The binder covered a patch of a C-type lectin domain-containing protein from Oreochromis, made up of a helix carrying both polar and nonpolar side chains and the loops beside it. The binder was a nanobody (VHH), numbered here sequentially along its chain.

Target sequence: HDMKPKKQCPNGWTEYSNLCFIYVFHAMSWAQAQRNCDFMKANLASVHTFEEYKFVQHLIFNSTHASQQTWLGGSDAQENGYWFWIDGTQFRYTNWYWCPGQPNNDYFTSERCLQINSSGKCWDNKSCTNLLPSVCVKNIESFLGHSKA

Starting nanobody: QVQLVESGGGLVQAGGSLRLSCAASRRTSDLDFMAWFRQAPGKEREFVAKISWLSGTTTYGDSVKGRFTISRDNAEYLVYLQMDSLKPEDTAVYYCAAFYFYYSGGLLDFKFYWGQGTQVTVSS

Predicted complex (target, then binder):
Amino acid sequence: HDMKPKKQCPNGWTEYSNLCFIYVFHAMSWAQAQRNCDFMKANLASVHTFEEYKFVQHLIFNSTHASQQTWLGGSDAQENGYWFWIDGTQFRYTNWYWCPGQPNNDYFTSERCLQINSSGKCWDNKSCTNLLPSVCVKNIESFLGHSKA
Amino acid sequence: QVQLVESGGGLVQAGGSLRLSCAASRRTSDLDFMAWFRQAPGKEREFVAKISWLSGTTTYGDSVKGRFTISRDNAEYLVYLQMDSLKPEDTAVYYCAAFYFYYSGGLLDFKFYWGQGTQVTVSS
Repeated sequence: HDMKPKKQCPNGWTEYSNLCFIYVFHAMSWAQAQRNCDFMKANLASVHTFEEYKFVQHLIFNSTHASQQTWLGGSDAQENGYWFWIDGTQFRYTNWYWCPGQPNNDYFTSERCLQINSSGKCWDNKSCTNLLPSVCVKNIESFLGHSKA
Repeated sequence: QVQLVESGGGLVQAGGSLRLSCAASRRTSDLDFMAWFRQAPGKEREFVAKISWLSGTTTYGDSVKGRFTISRDNAEYLVYLQMDSLKPEDTAVYYCAAFYFYYSGGLLDFKFYWGQGTQVTVSS
């Protein structure tokens, strides 16, 4: 009887730093993309370090053979100008991946959602109803030899 | 459109426990998740916990992991926050939030709704 946990991402997911990532090709609104991730027990991806940023860009490029515009899990819809990651991790202002002049908090647009690779290899805020592919992330799960209901 | 009503706040000694609850007034909407945030005087609002309505998946802020537990009653649109091993640092106004899907012009979008908050004070 093996009681030692074994950490492994599901088939089709890419492991990075004790997390599992998947690129979702189907273009969806930000809300639909988050619902899709949630169905897989995941969230739209967050980025906290330069190494994570490089990994996410690598994932996108390996999946699409381009720097494809892609939804990530950032939004300021809870309070304009105050960004959060939908996965609950801390959004830190030391993340320098915003494109020049971003984020743009124009009163007359509802650009409340974070995407990567719009105007350059950087982040941009866009209308949450734009249809884009996405990246989901979840914690890598240990297998302990027991099924959960 | 959606009203969130928090309850259960109060004064408690360090090491004690408290249970917050939040009720959503609309029961037929496409609710995606409910969450708790908190804000101490002079500080930014901080994520505490969330629970997905679809999957039941829970997420916790680092400062409360292992001490707080979020749970739900799907049928009544209620969310609970069980707070154990409370510390003076947990003193804050606790806000319930709900994230709803809706359609706008045939596209799926979302809206946050916020409660008015309930005060939790943890004394030494």

The target's helix presented W30, A31, Q32, Q34, R35 and D38, while its loops supplied S29, A77, Q78, F84, I86, C128 and T129. The nanobody met this surface with its three binding loops, CDR1, CDR2 and CDR3, and part of its framework. All structures and binding outcomes described here were computed, not measured. Each variant was compared with the working design, the highest-ranked sequence up to that point.

## Variant 1: S52→K

S52→K, in CDR2, was predicted to be strongly beneficial. Serine had hydrogen-bonded to the target's D38, and lysine formed a salt bridge with it instead. The pose shifted, bringing the binder's L108 against the target's R35, while the binder's F37, K50 and L54 lost contacts with the target's Q78, N43 and F39, respectively. Pairing opposite charges apparently outweighed those losses, and K52 entered the working design.

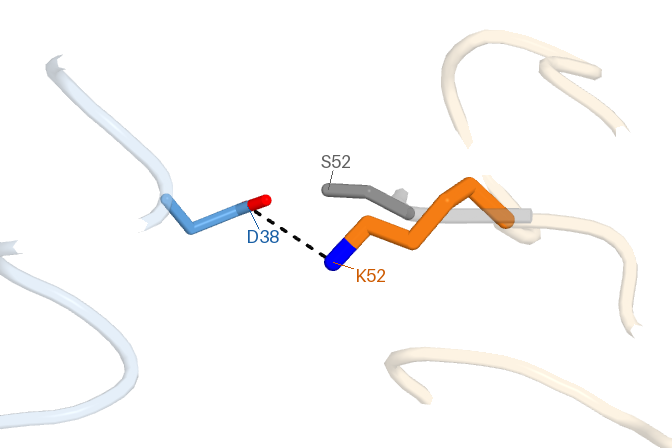
S52→K beside the target's D38, with the old side chain gray, the new one orange and target residues blue, as in all the close-ups. Only one of the repeated predictions is pictured each time, with dashes for its possible hydrogen bonds; the discussion ignores those that don't recur across predictions.

## Variant 2: L108→S

With L108→S, in CDR3, predicted binding was greatly reduced. Leucine had packed against the target's A31, Q32 and R35, and its backbone had hydrogen-bonded to the target's S29. The serine variant could not be placed reliably. Serine could in principle make the same backbone bond, so the missing nonpolar side chain was the likelier cause.

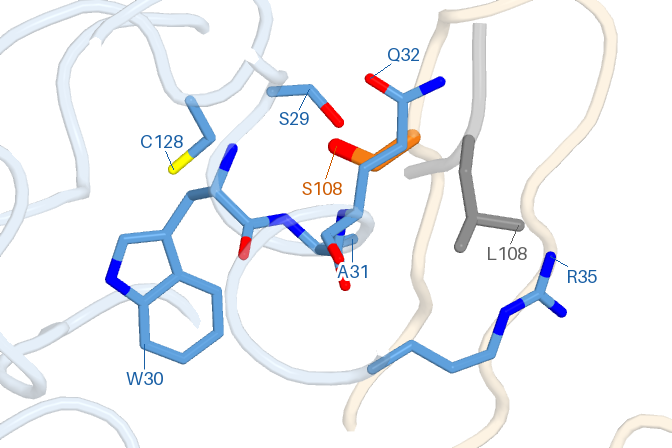
L108→S laid onto the earlier pose, with the target's S29, W30, A31, Q32, R35 and C128.

## Variant 3: L108→F

L108→F ranked far lower than the working design. Phenylalanine kept the position hydrophobic, yet leucine's contacts along the target helix gave way to an uncertain binding mode. Taken with serine, this suggested that size and shape mattered, with a branched aliphatic group fitting better than a broad, rigid ring.

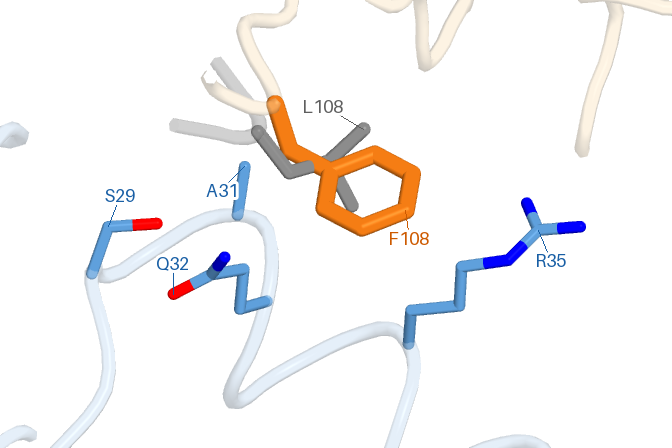
L108→F with the target's S29, A31, Q32 and R35.

## Variant 4: K52→Y

The CDR2 replacement K52→Y was predicted to be strongly deleterious. It removed the charge that had paired with the target's D38, and no dependable pose emerged. Since the starting serine was also uncharged and had held a pose, tyrosine's bulk may have added to the penalty. The working design kept lysine.

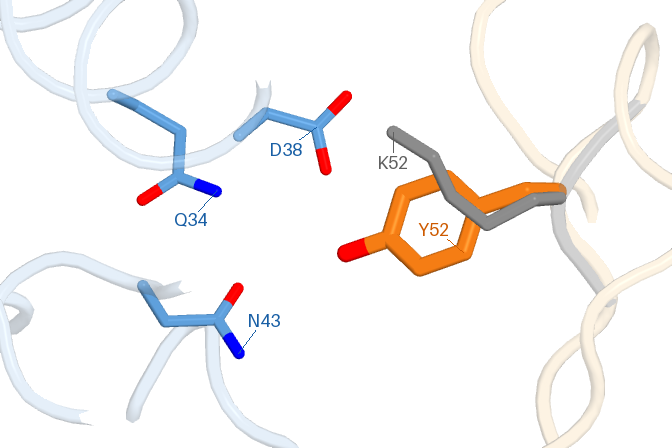
K52→Y superposed on the earlier pose, with the target's Q34, D38 and N43.

## Variant 5: F33→R

Predicted binding fell sharply with F33→R in CDR1. Phenylalanine had rested on the target's I86, whereas the arginine variant had no clear position on the target. Although the target's acidic D38 lay in the vicinity, a charged group was probably a poor substitute for a ring against isoleucine.

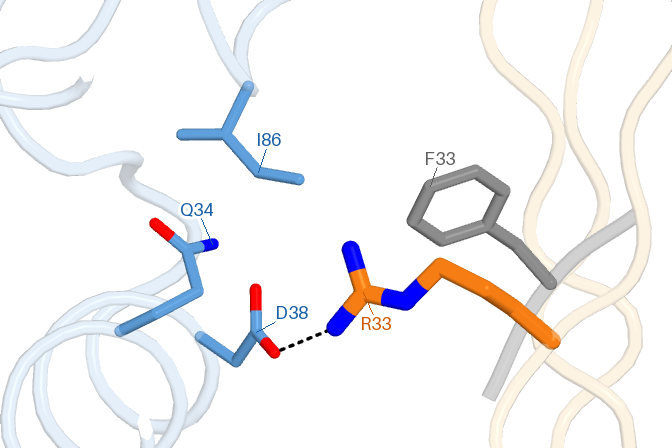
F33→R with the target's Q34, D38 and I86.

## Variant 6: F110→V

F110→V, in CDR3, ranked much lower. The phenylalanine had touched the target's W30, A31, A77, C113 and C128, a largely nonpolar cluster joining helix, strand and loops. With valine, the complex could not be modelled with confidence. Valine is hydrophobic too, but was probably too short to span this site.

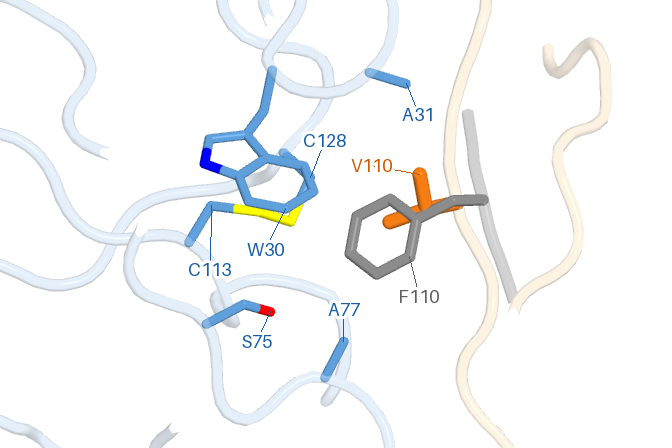
F110→V among the target's W30, A31, S75, A77, C113 and C128.

## Variant 7: F112→W

The CDR3 replacement F112→W was predicted to be beneficial. In the working design, phenylalanine had packed on the target's Q78 and F84. Tryptophan kept both contacts and also reached the target's A77, while the binder's framework F37 came to rest on the target's F84. The larger ring system seemed to cover these loops more fully, and W112 joined K52 in the working design.

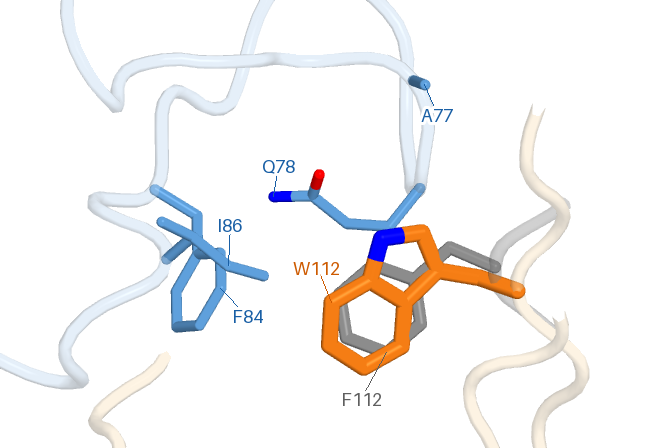
F112→W with the target's A77, Q78, F84 and I86.

## Variant 8: F101→E

F101→E, also in CDR3, greatly reduced predicted binding. The ring had lain against the target's A31 and R35, and the glutamate variant found no trustworthy pose. An acid might seem a natural partner for arginine, but arginine also offers a hydrocarbon stem and a flat head for packing. That surface appeared to matter more here than its charge.

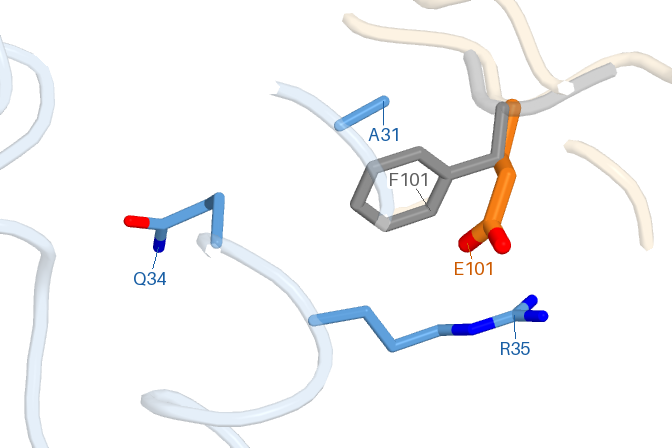
F101→E laid onto the earlier pose, with the target's A31, Q34 and R35.

## Variant 9: F110→D

F110→D was predicted to be highly deleterious. The ring that had packed into the target's cluster around W30 was gone, and the nanobody's placement became uncertain. Aspartate probably shared valine's lack of reach and added the cost of taking a charge out of water into nonpolar surroundings.

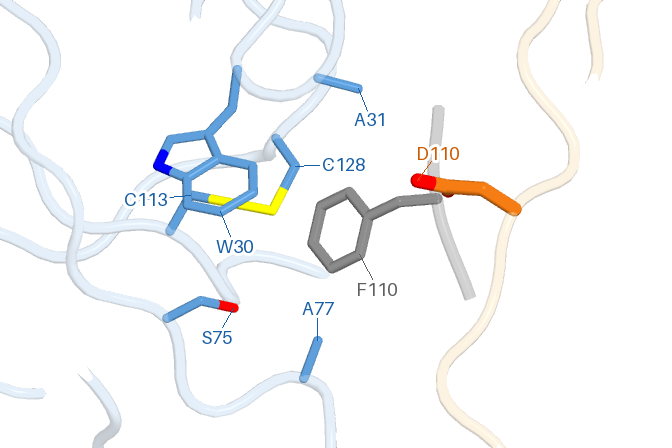
F110→D superposed on the earlier pose, with the target's W30, A31, S75, A77, C113 and C128.

## Variant 10: F33→L

The CDR1 variant F33→L ranked far below the working design. Leucine could in principle have packed on the target's I86 as phenylalanine had, but no reliable complex was obtained. That one contact did not explain so large a drop. The ring may also have supported the binder's own loops, a role neither leucine nor arginine would necessarily fill.

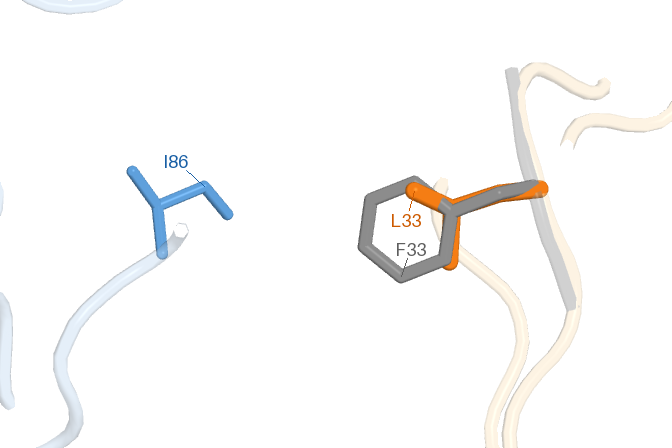
F33→L laid onto the earlier pose, beside the target's I86.

## Variant 11: F101→I

With F101→I, predicted binding was much reduced. Isoleucine still packed on the target's R35 but lost phenylalanine's contact with the target's A31. Together with the glutamate result, this suggested that the site favored a broad, flat ring able to cover both helix residues.

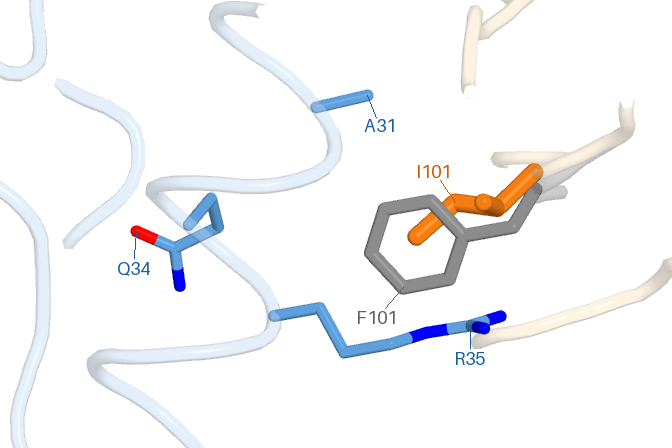
F101→I with the target's A31, Q34 and R35.

## Variant 12: L108→S

L108→S, now made on the design carrying W112, again ranked far lower. Leucine's packing on the target's A31, Q32 and R35 was once more replaced by an unsettled pose. The gain at binder position 112 evidently could not make up for it.

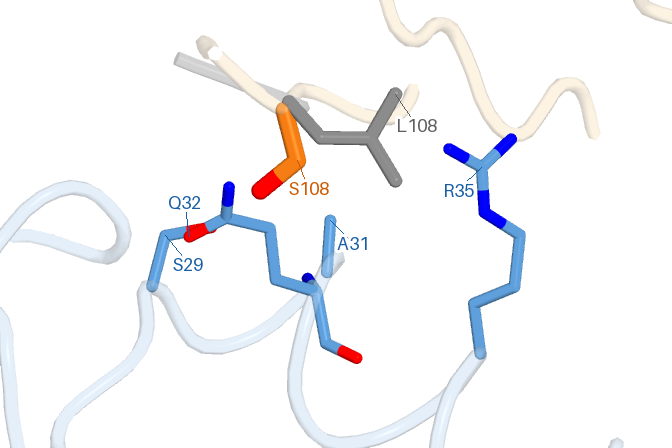
L108→S overlaid on the earlier pose, with the target's S29, A31, Q32 and R35.

## Variant 13: F110→P

Predicted binding dropped steeply with F110→P. No convincing arrangement remained in place of the ring's packing around the target's W30. Proline constrains the backbone and may have distorted CDR3, but the simplest reading was that, like valine and aspartate, it could not fill the space left by phenylalanine.

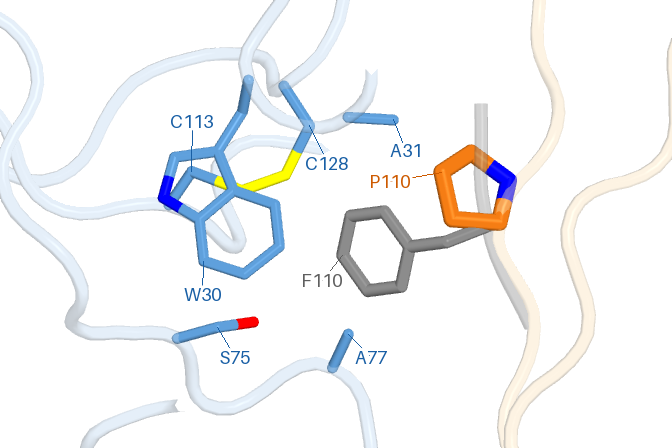
F110→P laid onto the earlier pose, with the target's W30, A31, S75, A77, C113 and C128.

## Variant 14: D32→Y

D32→Y, in CDR1, improved predicted binding. The aspartate had sat close to the target's D38, setting two negative charges near each other. Tyrosine hydrogen-bonded to the target's Q34 and D38 and packed against the latter, and the binder's K52 also gained packing on that aspartate. Relief of repulsion and the new contacts could both have helped. Y32 was carried into the working design.

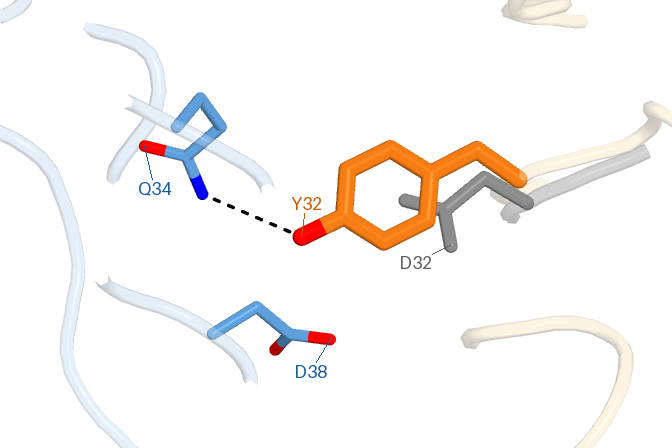
D32→Y with the target's Q34 and D38.

## Variant 15: Y103→M

The CDR3 replacement Y103→M was predicted to be neutral. Tyrosine had only grazed the target's R35, and methionine made no consistent contact with the target. The position seemed to contribute little to the interface, and tyrosine stayed.

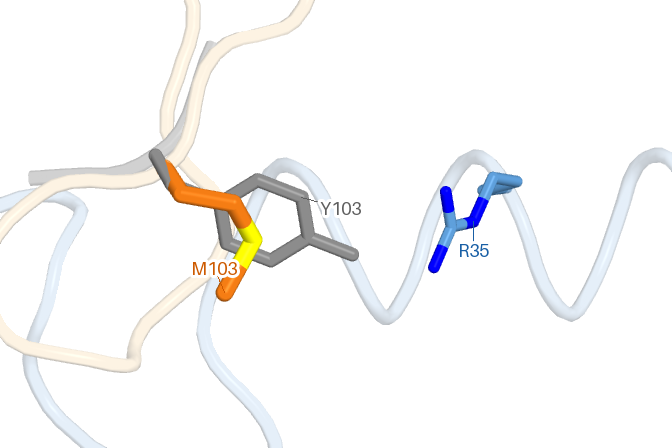
Y103→M near the target's R35.

## Variant 16: Y32→Q

Y32→Q ranked lower than the working design. Glutamine made no lasting contact where tyrosine had bonded to the target's Q34 and D38. The binder's K52 and F99 also lost their packing on the target's D38 and W30, respectively. Because glutamine is uncharged too, tyrosine's advantage probably went beyond removing repulsion and drew on its ring and the reach of its hydroxyl. Y32 was retained.

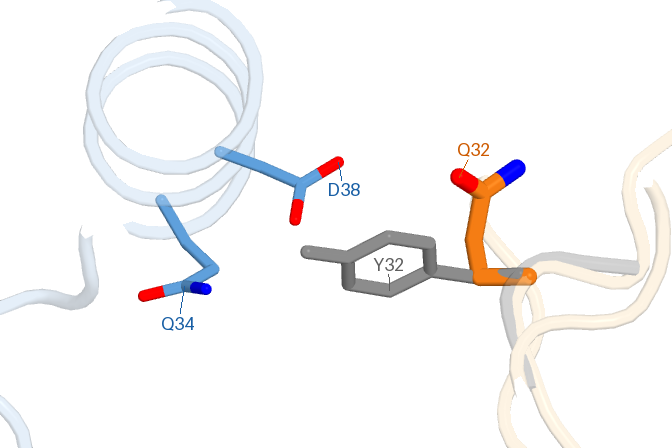
Y32→Q with the target's Q34 and D38.

## Variant 17: F101→E

F101→E, repeated with Y32 in place, was again predicted to be strongly deleterious. Without the ring on the target's A31 and R35, the binding mode was poorly defined. The added CDR1 contacts further along the helix apparently did not compensate.

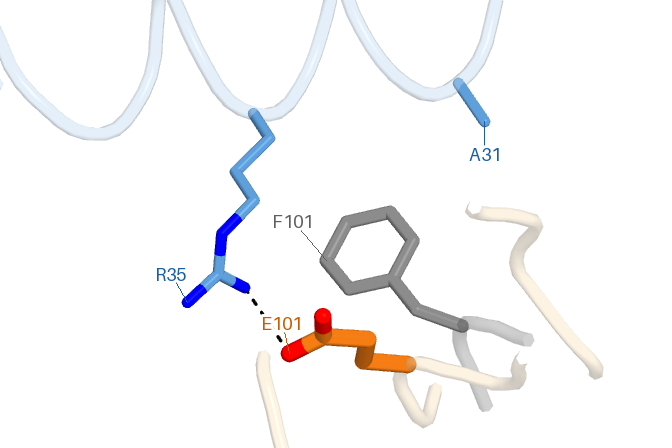
F101→E with the target's A31 and R35.

## Variant 18: D109→N

D109→N, in CDR3, left predicted binding essentially unchanged. Asparagine packed on the target's T129 as aspartate had, although the binder's K52 lost its packing on the target's D38. The two side chains have nearly the same shape, so the charge seemed unimportant here. The replacement was not kept.

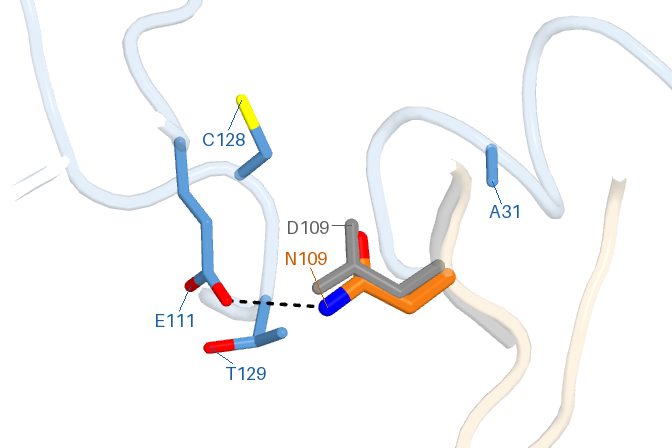
D109→N with the target's A31, C128 and T129 and the residue labelled E111.

## The resulting design

The best design overall carried D32→Y + S52→K + F112→W. It ranked far higher than the starting nanobody, and its interface was predicted with confidence.

Final nanobody: QVQLVESGGGLVQAGGSLRLSCAASRRTSDLYFMAWFRQAPGKEREFVAKIKWLSGTTTYGDSVKGRFTISRDNAEYLVYLQMDSLKPEDTAVYYCAAFYFYYSGGLLDFKWYWGQGTQVTVSS

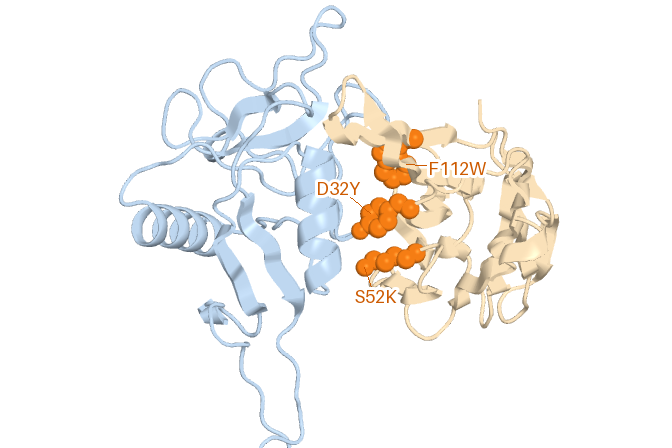
The whole final complex, with the target pale blue, the binder pale orange and side chains that differ from the start as orange spheres.

## What this target wanted from a binder

The predictions favored a nonpolar core of closely matched shapes. The binder's F110 filled the cluster around the target's W30, its F101 covered the target's A31 and R35, its L108 lay along the same helix, and its F33 rested on the target's I86. Every replacement tried at these four positions ranked far lower, even the hydrophobic ones. Extra bulk helped at binder position 112, where tryptophan spanned the target's A77, Q78 and F84.

Around the target's D38, the predictions favored a positive partner, lysine at binder position 52, together with tyrosine at binder position 32, which also bonded to the target's Q34. Binder positions 103 and 109 each tolerated the one replacement tried. The features to avoid were an acid close to the target's D38, tyrosine in place of the lysine that paired with it, and any trade of core packing for charge, even beside the target's R35.